User: Which surface of the target does this nanobody cover? The target is a bacterial helix-turn-helix domain-containing protein.

Target sequence: MATKHLNQIDLAARWNISHRTLERWRWTGEGPRFVKLGGRVVYRLEDVEEYEREQIRASTADIPTKPAA

Starting nanobody: EVQLLESGGGEVQPGGSLRLSCAASGFSVSDATMSWYRQAPGKQREWVSTILSFGYLVYAESVKGRFTISRDNAKNTLYLQMSSLRAEDTAVYYCAKLDPFLLWFFGRPSAYDYWGQGTLVTVKP

The predicted pose of the binder on its target:
């Protein structure tokens, strides 16, 4: 199977965020893993999806469960 | 200007179904992360469901298998199809648009920059 990749523009569009937000996250060590290829930032789709799963899990774990009666 | 208007609420018997709509203007629902919340009398707003900007659907455990979130991009409208309704589902239901800067905080009401005015769902005893 060929590995699919996303550039910075693709990922920003996917998440509906600015590419500046992605740049900031890379500086702070946040966001999915990425690779620099000749000065370009490339994200493997597999790594993006793994990051998404973890963030969704963490975000839904942060939601209060129903209180006891 | 962003506006959200819920409709479709009403009275229903236990086990019944309702479909809520949230008509959006000022942005495209296809590009946004949007959620349904509900608030029962005397309680805090409770997260119900989210559709993420990339189309992924997330549900609170209490509604999994009974509620379905969807959107119609041509009508710029978010939906919540509710089935197998129970008395504990009685609440005012709100749709909300997430602040894009807070993508991964979609379970927190404070992460939402726009809210509708709500539509009441009453499940009869």
């Amino acid at each position: 199977m060929a590995t699919k990749h996303l550039n910075q523009i693709d990922l920003a569009a996917r998440w509906n965020i600015s590419h500046r937000t992605l740049e900031r996250w890379r500086w702070t060590g946040e966001g999915p893993r990425f690779v620099k290829l000749g000065g370009r930032v490339v994200y493997r789709l597999e790594d993006v999806e793994e990051y998404e799963r973890e963030q969704i899990r963490a975000s839904t774990a942060d939601i209060p469960t129903k209180p006891a009666a | 200007e962003v506006q959200l208007l819920e409709s479709g609420g009403g009275e229903v018997q236990p086990g019944g179904s309702l479909r809520l709509s949230c008509a959006a203007s000022g942005f495209s629902v296809s590009d946004a992360t949007m959620s349904w919340y509900r608030q029962a009398p005397g309680k805090q707003r409770e997260w119900v469901s989210t559709i993420l900007s990339f189309g992924y659907l997330v549900y609170a455990e209490s509604v999994k298998g009974r509620f379905t979130i969807s959107r119609d991009n041509a009508k710029n409208t978010l939906y919540l199809q509710m089935s197998s309704l129970r008395a504990e589902d009685t609440a005012v239901y709100y749709c909300a648009k997430l602040d894009p800067f807070l993508l991964w905080f979609f379970g927190r009401p404070s992460a939402y920059d726009y809210w509708g005015q709500g539509t009441l769902v009453t499940v009869k005893p």

Reply: It covers two mostly helical stretches of the target, one around Trp15 and one from Tyr51 to Ile63. The binder's CDR2 and CDR3 loops both pack against target Trp15 and Ile56, CDR1 reaches target Asn16, and framework Trp47 rests on target Thr60 and Ile63. Numbering is sequential along each chain rather than by an antibody scheme. All structures and outcomes here come from a prediction model, not from measurement, and real binding may differ.

User: In the first trial, is D31A+A32T+P100M tolerated without loss of affinity?

Reply: No, predicted affinity falls sharply. In the starting binder, Asp31 makes a backbone hydrogen bond to target Asn16, while Ala32 and Pro100 graze the same target loop. The variant cannot be placed reliably, so its contacts offer no explanation. The starting design stays.

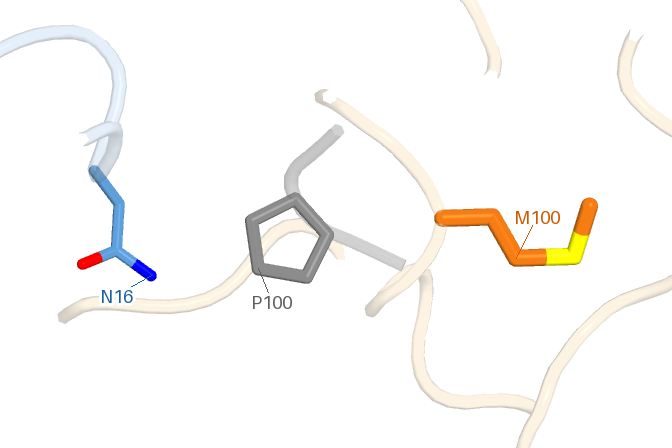
P100M is laid onto the earlier design's pose near target Asn16, with the old side chain gray, the new one orange and the target's residues blue. In every panel, a dashed line is a polar contact in that particular model; the text counts only contacts that most of the models share.

User: Where does L52F stand relative to the best design so far?

Reply: Level with it in predicted binding, so it is not kept. Leucine and phenylalanine both pack against target Ile56, which seems to accept either hydrophobic partner.

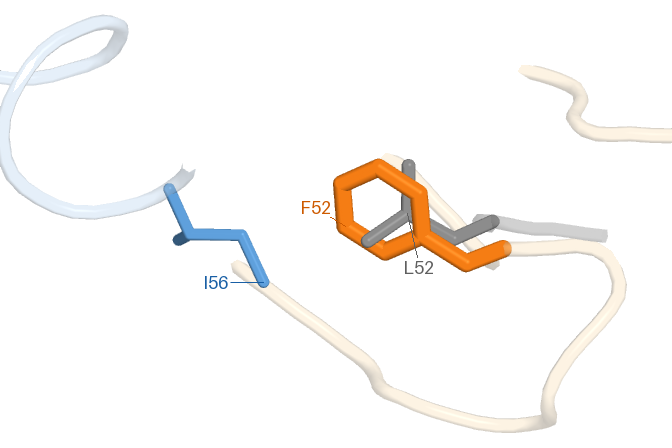
L52F is shown beside target Ile56.

User: Before I put S53G+Y56K+W104F on the order sheet, does it hurt binding?

Reply: Yes, binding is expected to suffer. The binder gives up Ser53, which hydrogen-bonds to the backbone of target Arg14, Tyr56, which lies on target Ile56, and Trp104, which packs against target Trp15, Tyr51, Glu52 and Gln55. No dependable pose emerges, and no single change can be blamed.

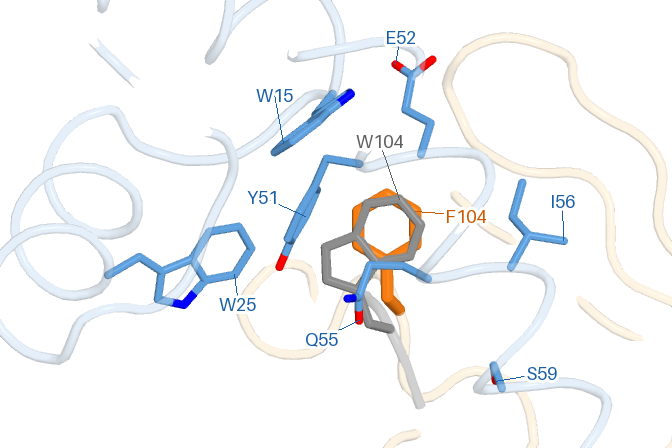
W104F is shown among target Trp15, Tyr51, Glu52 and Gln55.

User: Say whether D31N+S53G+G107Y hurts or helps binding.

Reply: It hurts, by prediction. Glycine again removes the hydroxyl of binder Ser53, asparagine removes a charge beside target Asn16, and tyrosine adds bulk where glycine only brushed target Ile63. Any of these could matter, but the variant's placement is too uncertain to tell.

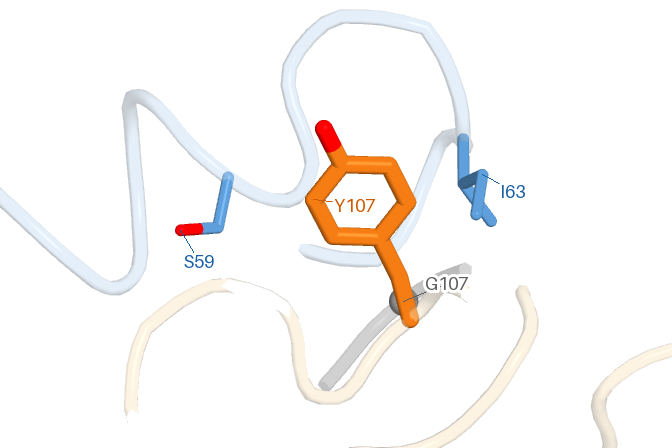
G107Y is shown with target Ser59 and Ile63.

User: Is R108K an upgrade or a downgrade for binding?

Reply: Neither; it is a predicted sideways move. Binder Arg108 forms a salt bridge with target Asp62, whereas lysine holds no lasting contact, which suggests the bridge contributes little. The starting design remains the best so far.

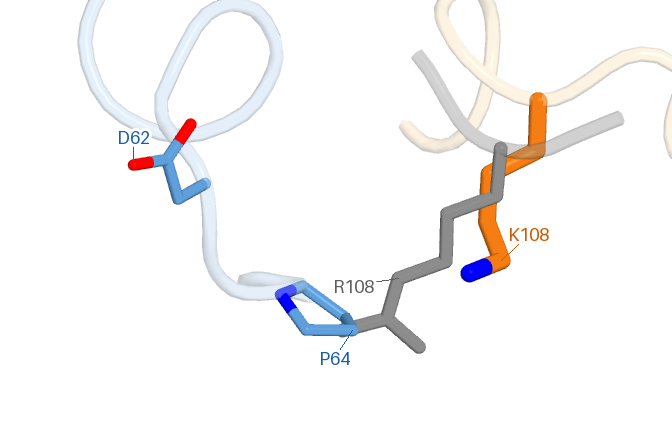
R108K is shown with target Asp62 and Pro64.

User: Does G107T lose affinity for the target?

Reply: No, it gains predicted affinity. Where glycine only skimmed target Ile63, threonine in this CDR3 position hydrogen-bonds to the backbone of target Ser59 and packs against Thr60 and Ile63. Its hydroxyl and methyl groups probably suit a spot where polar backbone lies beside nonpolar surface. G107T is carried forward.

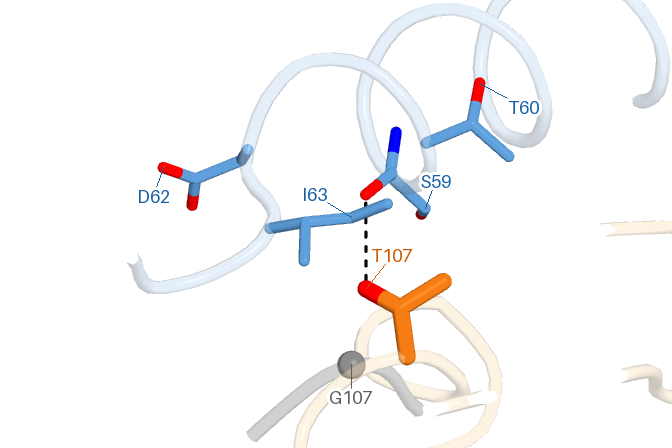
G107T is shown with target Ser59, Thr60, Asp62 and Ile63.

User: Is S53D tolerated without loss of affinity?

Reply: No, computed affinity is lost, so serine stays. In the best design so far, binder Ser53 hydrogen-bonds to the backbone of target Arg14 and Trp15. Aspartate still lies against Trp15 but makes neither bond, plausibly because a carboxylate cannot donate a hydrogen bond as a hydroxyl can.

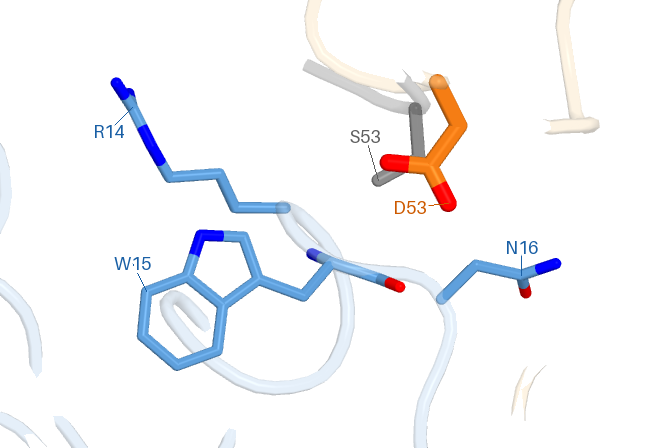
S53D is shown with target Arg14, Trp15 and Asn16.

User: Where does L52G+F54R+F106S stand against the best design so far?

Reply: Far behind in predicted binding. Binder Leu52 covered target Ile56, binder Phe54 lay on target Arg14, Trp15 and Glu52, and binder Phe106 met target Ile56, Ser59 and Thr60. Small or charged replacements probably strip away too much hydrophobic packing, though there is no trustworthy pose to confirm it.

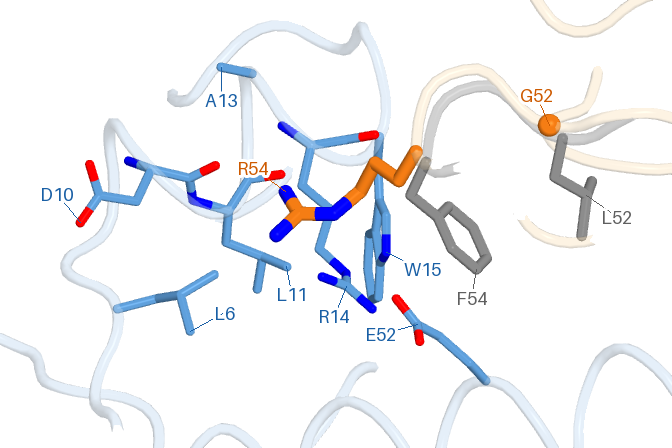
F54R and L52G are laid onto the earlier design's pose near target Arg14, Trp15 and Glu52.

User: Before I order F101L, does it hurt binding?

Reply: No, it is actually predicted to help. Binder Phe101 in CDR3 had no stable contact, while leucine settles against target Thr21, perhaps because a smaller, branched side chain fits there more easily. The gain comes even though binder Ser53 loses its bond to the backbone of target Trp15. F101L is kept alongside G107T.

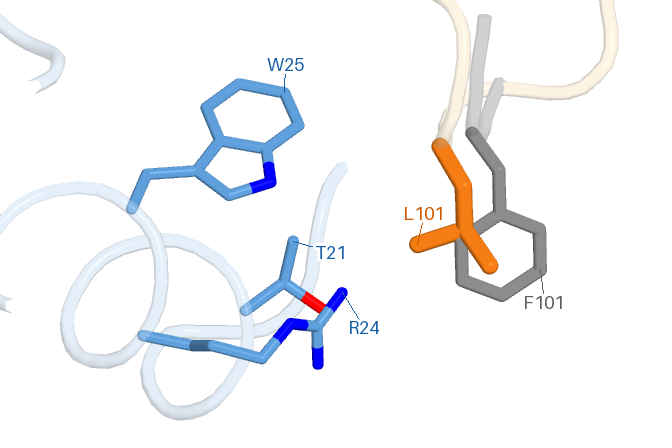
F101L is shown with target Thr21, Arg24 and Trp25.

User: Say whether F106S alone hurts or helps.

Reply: It hurts predicted binding badly and is dropped. The ring packed against target Ile56, Ser59 and Thr60, whereas serine hardly reaches Ser59. Neighbouring contacts shift too: binder Leu103 leaves target Trp15, binder Trp104 loses its backbone bond to target Ser59, and binder Thr107 leaves target Thr60. New packing by binder Trp104 and Phe105 does not compensate. Phe106 thus appears both to cover the helix and to hold CDR3 in position.

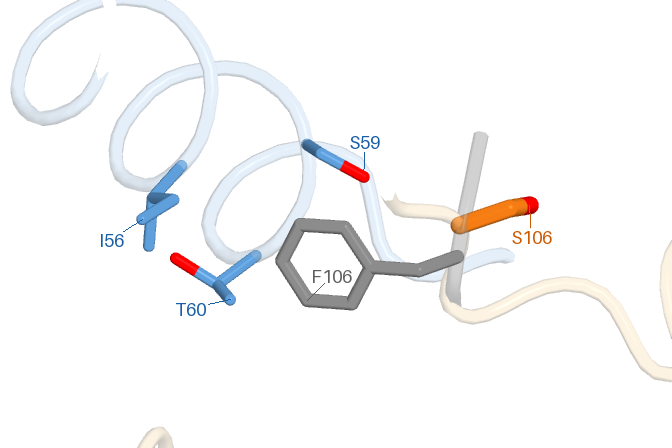
F106S is shown with target Ile56, Ser59 and Thr60.

User: Is D31T+L52F+Y56T an upgrade or a downgrade?

Reply: A predicted upgrade, and all three changes are carried forward. Binder Thr31 loses the backbone bond to target Asn16, but binder Pro100 now packs against that residue. On target Ile56, binder Phe52 takes over from leucine, while binder Thr56 makes only glancing contact where tyrosine had packed. These contacts do not clearly explain the gain. L52F alone was neutral in an earlier design, and no one change can take the credit.

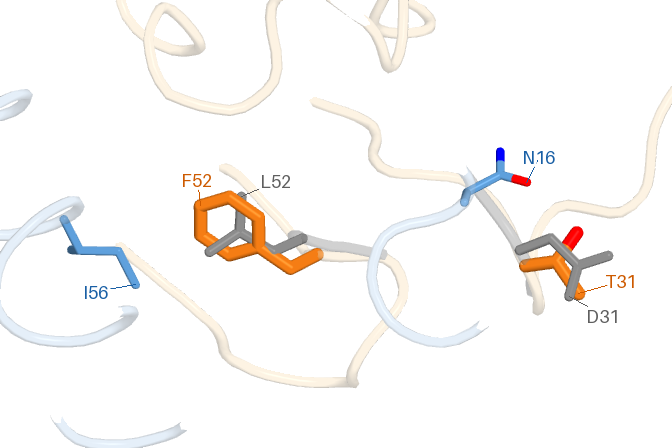
L52F and D31T are shown with target Ile56 and Asn16.

User: Does F52L+T56I+W104F lose affinity?

Reply: Yes, modelled affinity is lost, although the contacts look much the same. Binder Leu52 packs against target Ile56, binder position 56 still only grazes it, and binder Phe104 keeps the tryptophan's partners. The smaller ring may cover them less fully, but this trial does not isolate it.

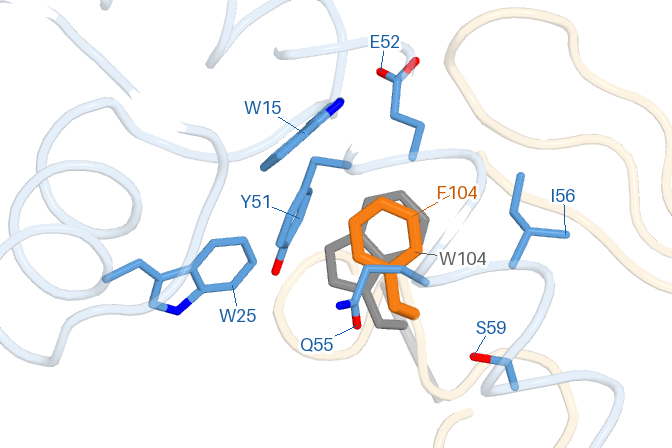
W104F is shown with target Trp15, Tyr51, Gln55 and Ser59.

User: Is F54P+L101H+T107H tolerated without loss of affinity?

Reply: No, a large loss is predicted. Proline removes the ring lying on target Arg14, Trp15 and Glu52 and may distort CDR2. Histidines replace the binder's leucine at target Thr21 and its threonine bonded to target Ser59. With no reliable placement of the variant, the cause stays open.

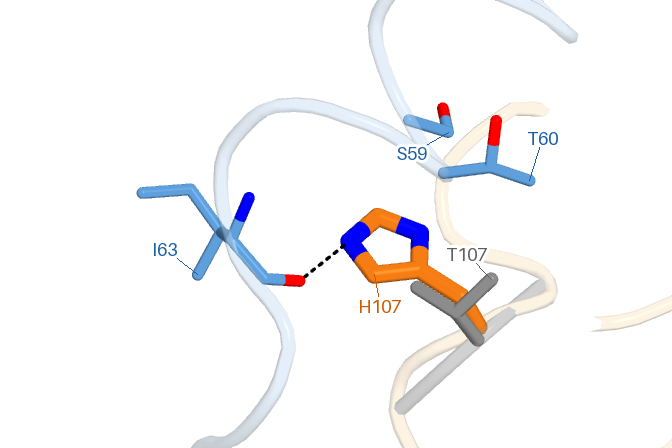
T107H is shown with target Ser59, Thr60 and Ile63.

User: Where does F52I+S53V+W104M stand relative to the best design so far?

Reply: Far behind, by prediction. Binder Ile52 still meets target Ile56, but binder Val53 rests on target Trp15 without serine's bond to target Arg14. Binder Met104 keeps target Tyr51, Gln55 and Ser59 but loses Trp15 and Glu52. Elsewhere the binder gains packing on target Ile56 and loses some on Thr60 and Asn16. The missing hydroxyl and indole ring are both plausible causes.

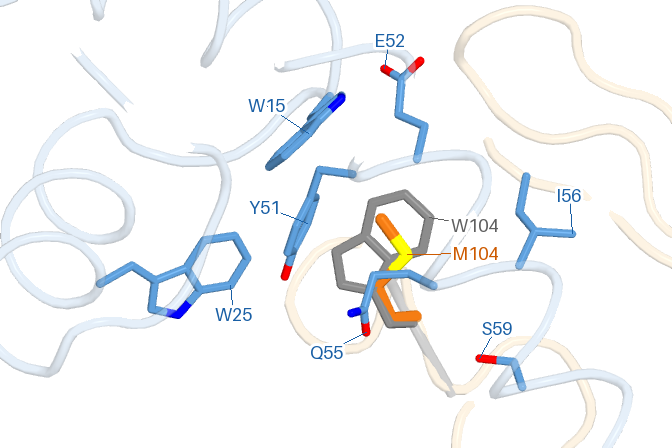
W104M is shown among target Trp15, Tyr51, Glu52 and Gln55.

User: Before F52Y+F54W+W104F goes on the order sheet, does it hurt binding?

Reply: Yes, predicted binding suffers. Each new ring keeps its predecessor's partners, binder Trp54 adds a hydrogen bond to target Glu52, and binder Phe104 also reaches target Ile56, while binder Thr107 slips off target Thr60. The contacts do not readily explain the loss, and added contacts need not mean a better fit.

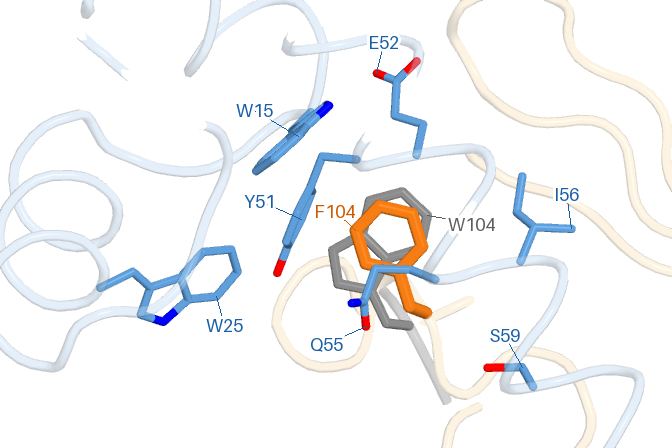
W104F is shown with target Trp15, Tyr51, Gln55 and Ile56.

User: Say whether F105N hurts or helps binding.

Reply: Neither, according to the prediction, and it is not kept. Binder position 105 makes no persistent target contact with either side chain, which probably explains why such different chemistry passes.

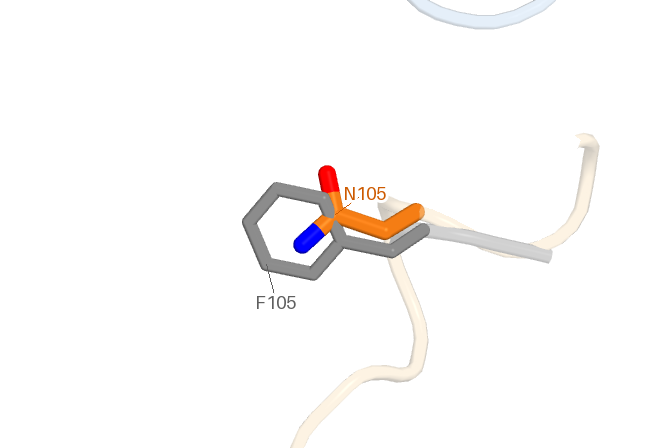
F105N is shown with no target residue close enough to be drawn.

User: Is L103I an upgrade or a downgrade?

Reply: Neither; computed binding is about the same, so leucine stays. Both isomers pack against target Trp15, and their different branching seems to matter little.

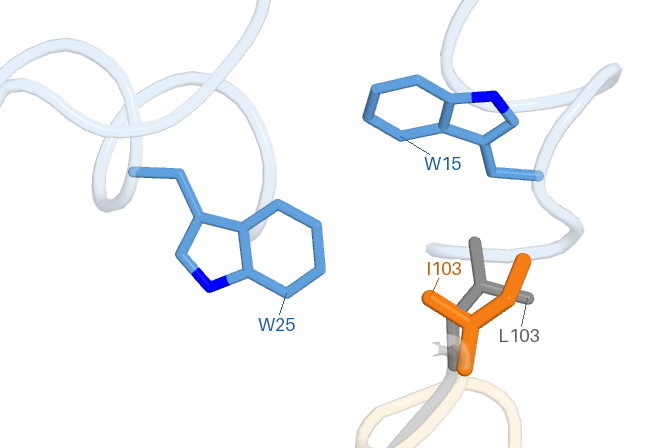
L103I is shown with target Trp15 and Trp25.

User: Does W104N+F106L+R108K lose affinity?

Reply: Yes, expected affinity drops steeply, and the variant has no dependable pose. Binder Trp104 and Phe106 covered target Trp15 and the helical surface from Tyr51 to Thr60. Since R108K alone was neutral earlier despite losing its salt bridge, removing the two aromatics is the likelier cause.

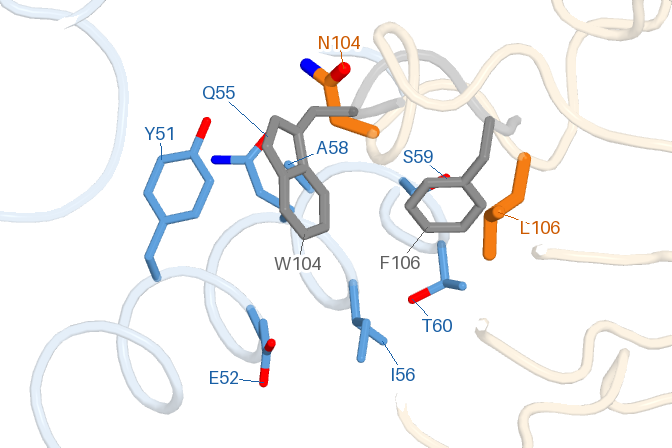
W104N and F106L are shown with target Tyr51, Gln55, Ile56, Ser59 and Thr60.

User: Is L101R+W104Q+F106D tolerated without loss of affinity?

Reply: No, predicted affinity is far lower, and the best design so far stands. Charged or polar groups replace the binder's leucine at target Thr21 and those same two aromatics. Such groups are costly to bury, which may explain the loss, although the new contacts cannot be modelled with confidence.

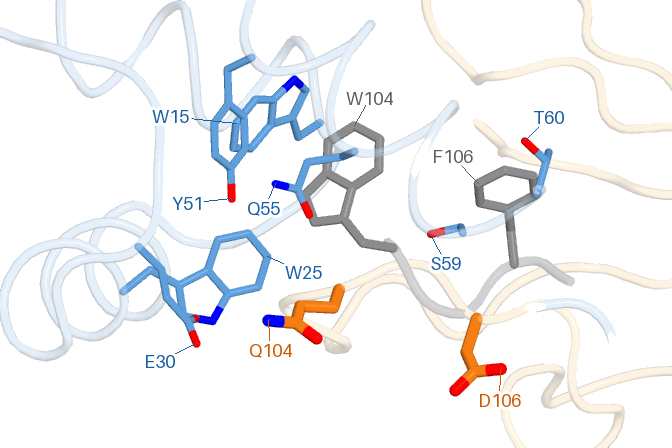
W104Q and F106D are laid onto the earlier design's pose near target Trp15, Tyr51, Gln55, Ser59 and Thr60.

User: Which design is best overall, and what does this target want from a binder?

Reply: The best carries D31T+L52F+Y56T+F101L+G107T. It is predicted to bind far better than the start, with a confidently modelled interface.

Final sequence: EVQLLESGGGEVQPGGSLRLSCAASGFSVSTATMSWYRQAPGKQREWVSTIFSFGTLVYAESVKGRFTISRDNAKNTLYLQMSSLRAEDTAVYYCAKLDPLLLWFFTRPSAYDYWGQGTLVTVKP

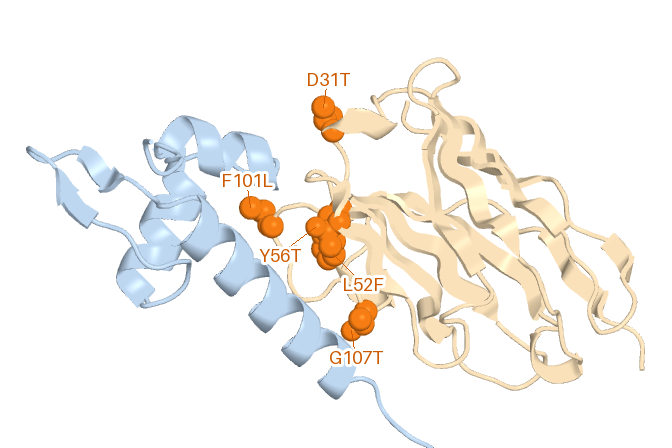
The whole final complex is shown with the target pale blue, the binder pale orange and the side chains that differ from the start as orange spheres.

The predictions favor aromatic cover over target Trp15 and the helical surface around target Ile56, supplied by binder Phe54, Trp104 and Phe106. The evidence is most direct for Phe106, which was changed alone. Every variant replacing Phe54 or Trp104 also fell behind, even with another aromatic, but each carried other changes.

Around that core, they favor small hydroxyl side chains that bond to the target's backbone: binder Ser53 at target Arg14, and binder Thr107 at target Ser59. Hydrophobic residues complete the surface, with binder Leu101 on target Thr21, leucine or isoleucine at binder 103 on target Trp15, and phenylalanine or leucine at binder 52 on target Ile56. Binder Trp47 and Val58 also make contact but were never varied, while binder positions 105 and 108 each tolerated the single change tried.

The predictions argue against aspartate at binder 53, against making the core aromatics small, polar or charged, and against judging a change only by the contacts it adds.